Designing a nanobody against an Agrobacterium ArsR/SmtB regulator

The target is an ArsR/SmtB family metalloregulatory transcription factor from Agrobacterium, or possibly one domain of it. The site is mostly helical and mixes charged, polar and nonpolar side chains. The binder is a 114-residue nanobody.

Target sequence: MLKPVDLMAAMANEHRLDILRLLLQQEINVSDLANRIGLSHSALSQHLAKLRAFNLVQTRRDAQTVYYSSRHHAARMLIDCLDAIENEPSHPIERSKLDHEVNEYALL

Starting nanobody: QVQLVESGGGLVQVGGSLRLSCVVSGSISDIYLIGWYRQAPGKRREMVADINPNGNAFYAGSVKGRFTISRDNAKKTSYLQMNNVKPEDTGVYYCRLLNGRSYWGQGTQVTVSS

Co-folded model of the target and the binder:
């Protein structure tokens, strides 16, 4: 079982979050993934290695092509939670409450 | 706050064409990967197409050759040109923006009728 801190550490990077967002939706070969994410193959490989180390992604080989995908339940749940937080409507609450919420979401 | 607003959905006959638009508004520093997903009744949301800042487009196999995605960076808009539509193209079409964060539009209905 993956410890929560290891899951969080593996996902603590904007590229790895976007990689997971794509791979949770579909299987993608490495070349296409690099192009879509806008990374060199070497940079993508480093990110994929971190995700593989925590079993957040899996591979399938079809001849000379390596495909990546993700079916990791906890990663999907955390991604959904992060996306829900980011799309939360603004809160027309008292100014003091808004200041506390800003501290929770990082600076705007 | 970032908003994605889809438009252009509606009823279209089999073999016909339809053009969807997605306008990104709000304070956003980076419009990186923008794309279209669709969801038919009773099915999971699936990727249709996306396009990166350099104009490289990627398509689901089921729409390749029939659909064309494009983007206008100055207008912060993505377009999905749907040609030779089929009944299986029926569904709610969602715009999605990825830039380390994920934003979704509210969707626009496309219905293909015989």
């Amino acid at each position: 079982m993956l410890k929560p801190v290891d899951l969080m550490a593996a996902m603590a990077n904007e590229h790895r979050l976007d990689i997971l967002r794509l791979l949770l939706q579909q299987e993608i070969n490495v070349s296409d993934l690099a192009n879509r994410i806008g990374l060199s193959h070497s940079a993508l490989s480093q990110h994929l290695a971190k995700l593989r180390a925590f079993n957040l992604v899996q591979t399938r080989r079809d001849a000379q092509t390596v495909y990546y995908s993700s079916r990791h339940h906890a990663a999907r749940m955390l991604i959904d939670c992060l996306d829900a937080i980011e799309n939360e409507p603004s809160h027309p609450i008292e100014r003091s409450k808004l200041d506390h919420e800003v501290n929770e979401y990082a600076l705007l | 706050q970032v908003q994605l607003v889809e438009s252009g959905g509606g009823l279209v006959q089999v073999g016909g064409s339809l053009r969807l638009s997605c306008v990104v508004s709000g304070s956003i520093s980076d419009i990186y990967l923008i794309g279209w997903y669709r969801q038919a009744p009773g099915k999971r949301r699936e990727m249709v197409a996306d396009i990166n800042p350099n104009g490289n487009a990627f398509y689901a196999g089921s729409v390749k050759g029939r659909f064309t995605i494009s983007r206008d960076n100055a207008k912060k808009t993505s377009y999905l040109q749907m040609n030779n539509v089929k009944p299986e193209d029926t569904g709610v079409y969602y715009c999605r923006l990825l830039n380390g964060r994920s934003y979704w539009g509210q969707g626009t209905q496309v219905t293909v009728s015989s």

Numbering is sequential along each chain, not by an antibody scheme. All structures and mutation outcomes here come from computer prediction, not measurement. Each round mutates the baseline, meaning the best design so far.

1. Problem: Binder N56, in CDR2, hydrogen bonds to target N35. After N56I, does predicted binding go down? Solution: No, it stays about level, and the baseline stands. Isoleucine makes no steady contact. Binder Y32 also loses target I37 and G38, while binder L33 gains packing on target R36. The hydrogen bond at position 56 appears dispensable.

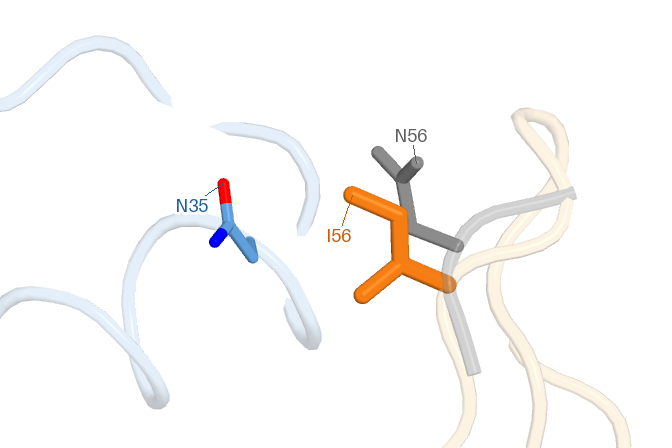
N56I beside target N35, with the old side chain gray, the new one orange and target residues blue. Only one of the repeated predictions is pictured each time, with dashes for its possible hydrogen bonds; the text counts only contacts that most of the models share.

2. Problem: Binder N52, in CDR2, hydrogen bonds to the backbone of target N35. Is N52Y predicted to bind tighter, looser or the same? Solution: Far looser, so N52 stays. The model cannot place this nanobody reliably. A bulky ring probably does not fit where a small amide reaches the target backbone.

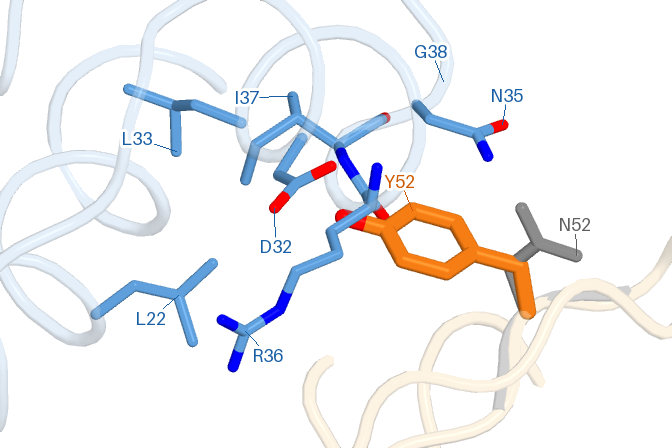
N52Y laid onto the earlier pose, near target D32, N35 and R36.

3. Problem: Binder F58, in CDR2, lies against target D32, N35 and R36. Is F58Y a predicted upgrade? Solution: Yes, and it enters the baseline. Tyrosine keeps D32 and R36 but leaves N35, and binder Y32 loses its bond to target G38. No new contact explains the gain, though a ring with a hydroxyl may suit these charged surroundings.

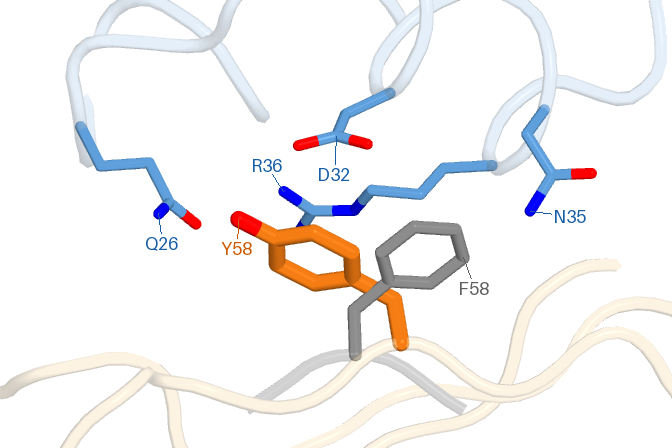
F58Y with target Q26, D32, N35 and R36.

4. Problem: Binder N52 still bonds to the backbone of target N35. With Y58 present, would you expect N52Y to help engagement? Solution: No, it is predicted to hinder it greatly, and is dropped. Again no reliable binding arrangement emerges, suggesting that the difficulty is local to position 52.

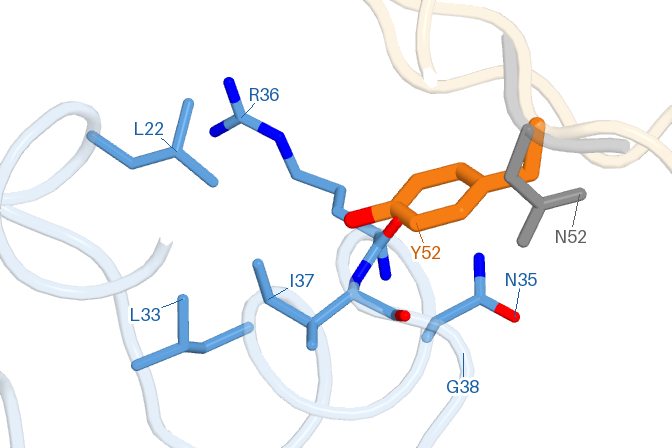
N52Y overlaid on the earlier pose, near target N35, R36 and I37.

5. Problem: Binder D50, in CDR2, forms a salt bridge with target R36. Is modelled binding weaker or stronger with D50Y? Solution: Much weaker, so D50 stays. The complex becomes too uncertain to read contacts from. Tyrosine removes the negative charge facing the arginine and adds bulk, and either could be costly.

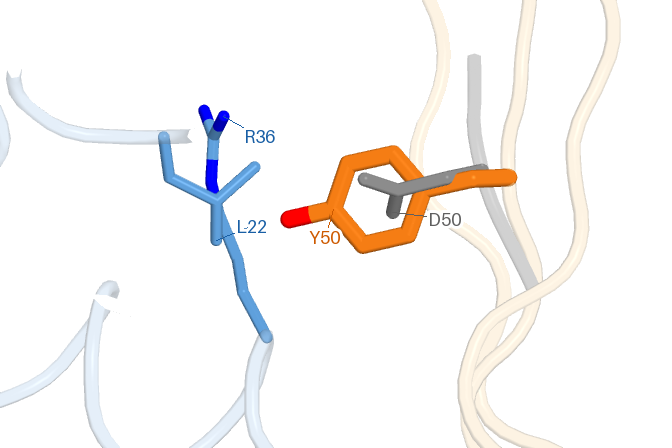
D50Y with target L22 and R36.

6. Problem: Binder L98, in CDR3, rests on target R21 and L22. Does L98E lower predicted binding? Solution: Yes, sharply, and it is discarded. No dependable pose is found. Although glutamate might seem a partner for R21, it replaces a nonpolar side chain next to L22, and that packing probably matters more.

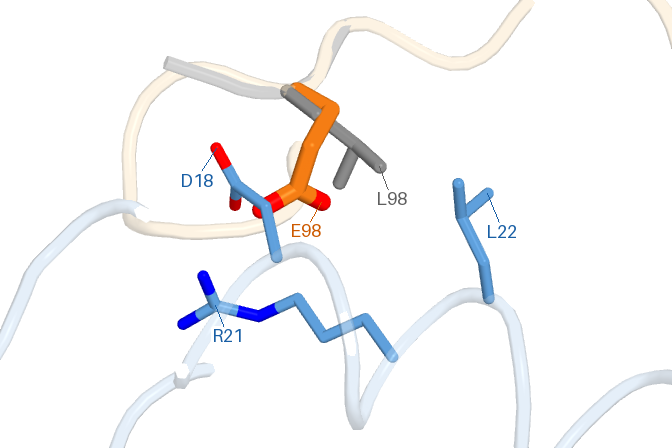
L98E laid onto the earlier pose, beside target D18, R21 and L22.

7. Problem: Binder D50 pairs with target R36. What is the computed verdict on D50P: tighter, looser or the same? Solution: Far looser, leaving the baseline unchanged. The model again settles on no trustworthy complex. Proline cannot make the salt bridge and may also distort the nanobody's backbone.

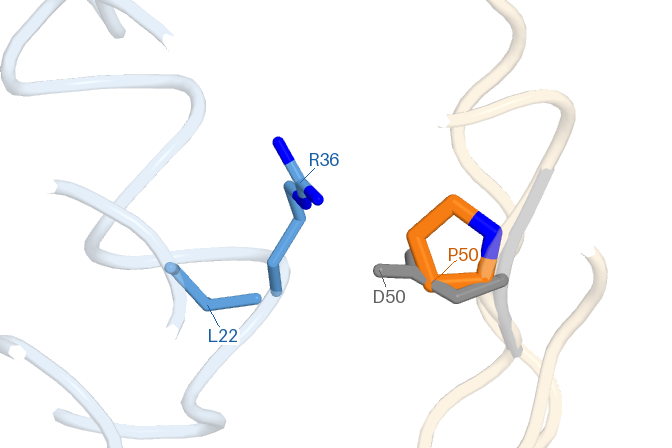
D50P overlaid on the earlier pose, with target L22 and R36.

8. Problem: The backbone of binder G100, in CDR3, hydrogen bonds to target D18 and R21. Is G100S a predicted upgrade? Solution: No, more of a sidegrade, so G100 stays. Serine keeps only the R21 bond, and binder S102 loses its bond to target N87. Meanwhile, binder R96 and R101 bond to the target backbone at R21 and L82, and binder L98 meets target D18. Gains and losses seem to cancel.

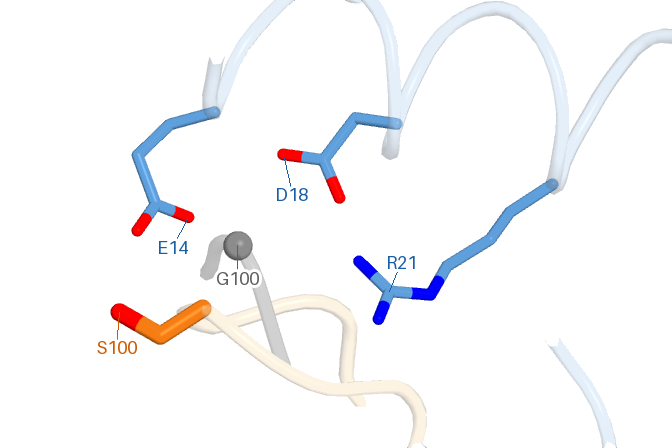
G100S with target E14, D18 and R21.

9. Problem: Binder Y103, in CDR3, only grazes target E86 and N87. Would you expect Y103W to help engagement? Solution: Yes, it is predicted to help, and it joins the baseline. Tryptophan settles against E86. Its larger ring system probably reaches surface that tyrosine hardly covers.

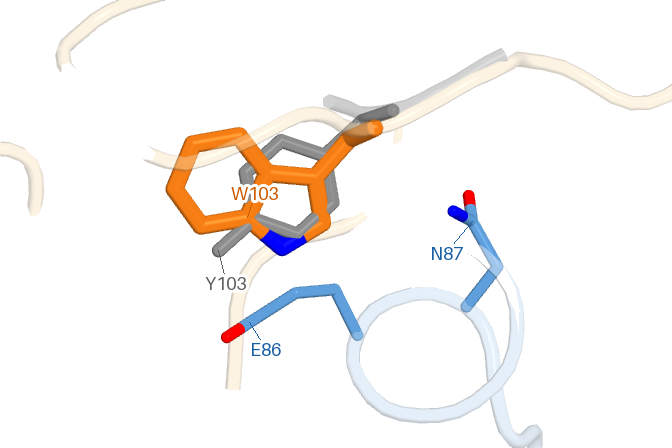
Y103W with target E86 and N87.

10. Problem: Binder Y58 lies across target D32 and R36. Is predicted binding weaker or stronger with Y58N? Solution: Weaker, so Y58 stays. Asparagine holds on to R36 but loses D32. It is probably too small to cover both as a ring does.

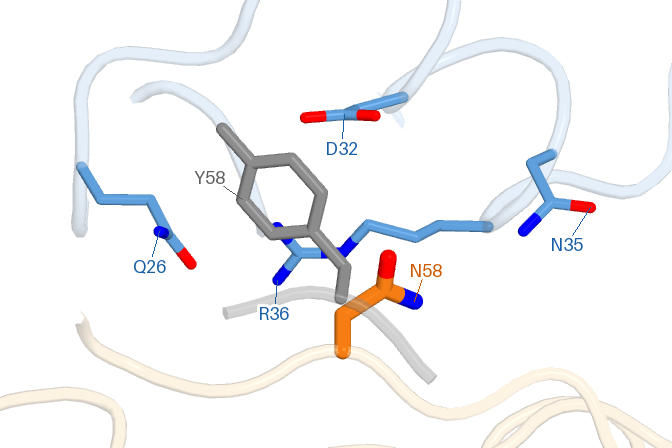
Y58N with target Q26, D32, N35 and R36.

11. Problem: Binder D50 makes its salt bridge to target R36. After D50Q, does modelled binding go down? Solution: Yes, and D50 is retained. Glutamine hydrogen bonds to both the side chain and backbone of R36, but binder L33, M47 and L98 lose packing on target L22, Q26 and R21, respectively. A longer, neutral partner apparently cannot replace aspartate, though it does less harm than tyrosine or proline.

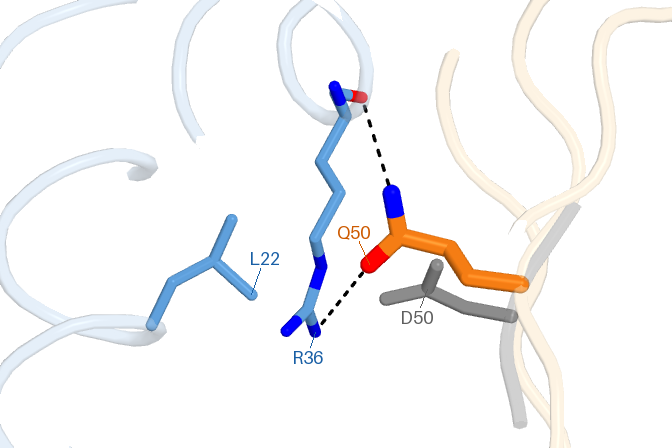
D50Q with target L22 and R36.

12. Problem: Binder N99, in CDR3, just brushes target E14 and D18. Is N99S predicted to bind tighter, looser or the same? Solution: Looser, so N99 stays. Serine brushes the same two residues, and the contacts do not explain the loss.

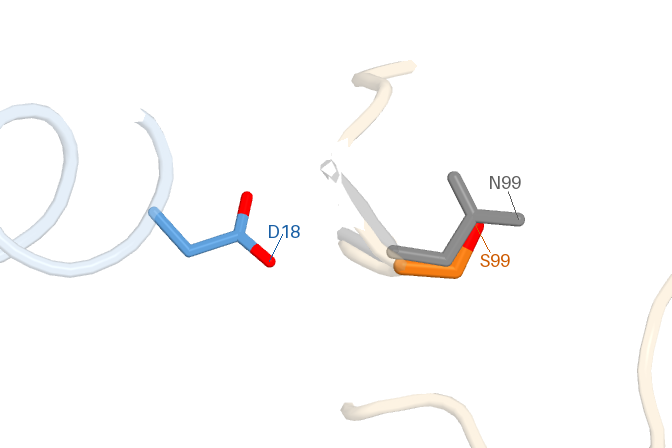
N99S beside target D18.

13. Problem: Binder L98 packs against target R21 and L22. Is L98G a predicted upgrade? Solution: No, a large downgrade, and it is set aside. The nanobody has no convincing placement. Glycine adds no charge yet fares badly like glutamate, suggesting that leucine's nonpolar bulk is itself needed.

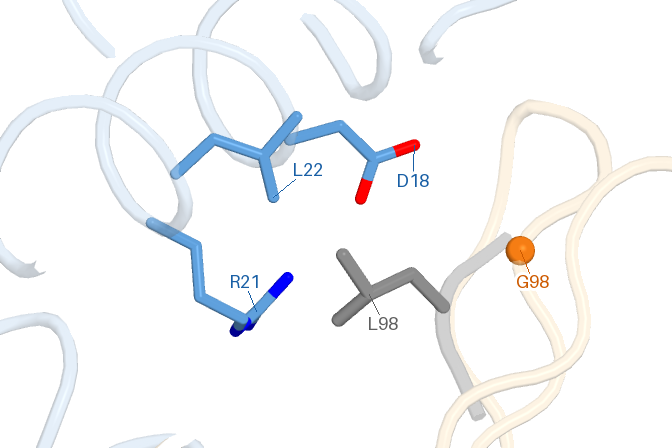
L98G with target D18, R21 and L22.

14. Problem: Binder Y32, in CDR1, has no steady target contact in the current baseline. Would you expect Y32R to help engagement? Solution: Yes, the prediction improves, and R32 is carried forward. Arginine forms a salt bridge with target E14, while binder L98 slips off target R21. The long, positive side chain probably helps by reaching an acid that tyrosine leaves unpaired.

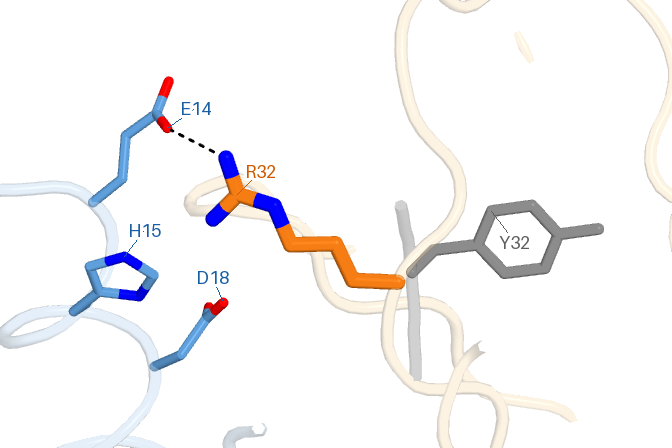
Y32R with target E14, H15 and D18.

15. Problem: Binder N56 hydrogen bonds to target N35. On this baseline, is predicted binding weaker or stronger with N56I? Solution: Neither, to any clear degree, so N56 stays. This time isoleucine packs against N35. Together with round 1, this suggests a tolerant position.

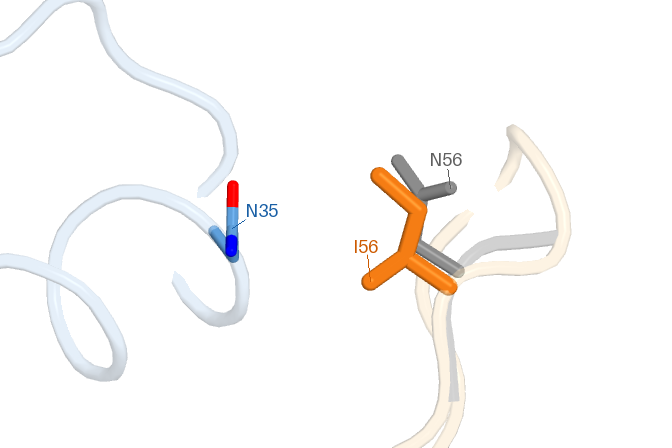
N56I beside target N35.

16. Problem: Binder Y58 covers target D32 and R36. Does Y58R lower predicted binding? Solution: Yes, greatly, and it is rejected. Arginine keeps both contacts, adds target I28 and hydrogen bonds to target Q26, but brings positive charge close to R36. Among other shifts, binder R45 loses its backbone bond to target Q25. Repulsion and the missing ring probably outweigh the added contacts.

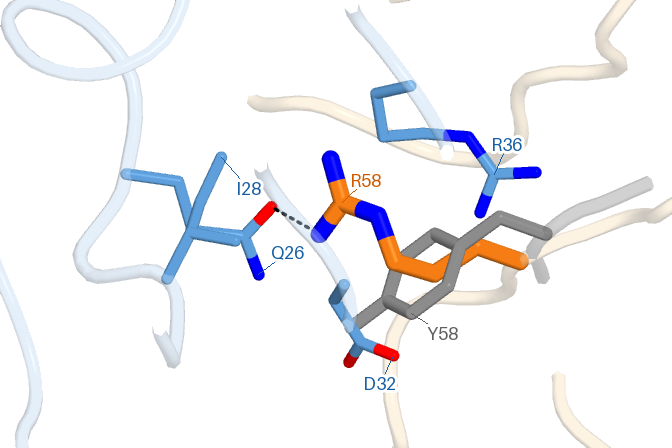
Y58R with target Q26, I28, D32 and R36.

17. Problem: Binder Y58 again starts against target D32 and R36. What is the computed verdict on Y58D: tighter, looser or the same? Solution: Far looser, so Y58 remains. Aspartate forms a salt bridge with R36 but sits close to negative D32, and binder R45 again loses target Q25. Either charge at position 58 meets a like charge, which may explain why both fare worse than neutral asparagine.

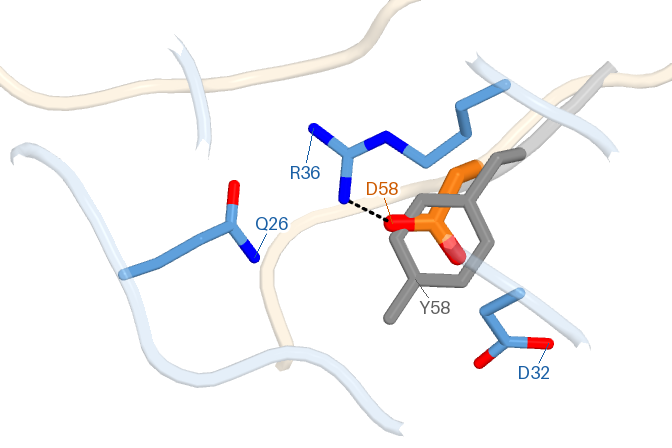
Y58D with target Q26, D32 and R36.

18. Problem: Binder G100 bonds through its backbone to target D18 and R21. With W103 and R32 now present, is G100S a predicted upgrade? Solution: No, a large downgrade, so G100 stays. Serine keeps both bonds and touches target E14, and binder L98 regains target R21. However, binder R96 loses its packing on R21 and its salt bridge to target D83. Since round 8 was neutral, serine's cost seems to depend on the surrounding design, perhaps through how CDR3 settles.

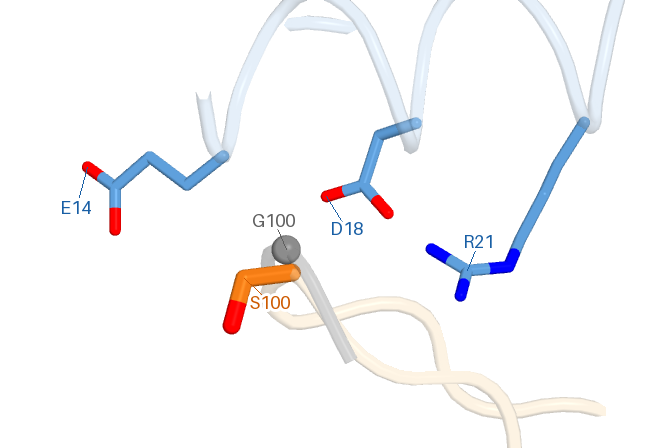
G100S with target E14, D18 and R21.

The best design, reached in round 14, carries F58Y, Y103W and Y32R. Its predicted binding is far better than that of the start, and its interface is modelled with confidence.

Final nanobody: QVQLVESGGGLVQVGGSLRLSCVVSGSISDIRLIGWYRQAPGKRREMVADINPNGNAYYAGSVKGRFTISRDNAKKTSYLQMNNVKPEDTGVYYCRLLNGRSWWGQGTQVTVSS

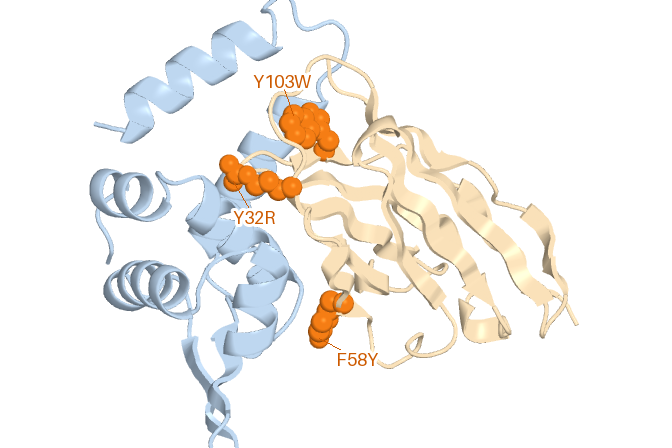
The final complex, with the target pale blue, the binder pale orange and side chains that differ from the start as orange spheres.

For this target, the predictions favor a binder that surrounds target R36 with aspartate at position 50 and a neutral aromatic ring at 58, tyrosine being the best tried. They favor a small asparagine at binder 52 against the backbone of target N35, leucine at 98 against target L22, and glycine at 100 bonding to target D18 and R21. Arginine at binder 32 suits target E14, and tryptophan at 103 suits target E86. Binder R96 and R101 also pair with target D83 and E86, although neither is tested by mutation.

Binder position 56 accepts asparagine or isoleucine, while 99 prefers asparagine to serine. The predictions argue against losing the charge at 50, a bulky ring at 52, either charge at 58, glutamate or glycine at 98, and serine at 100 once R32 and W103 are in place.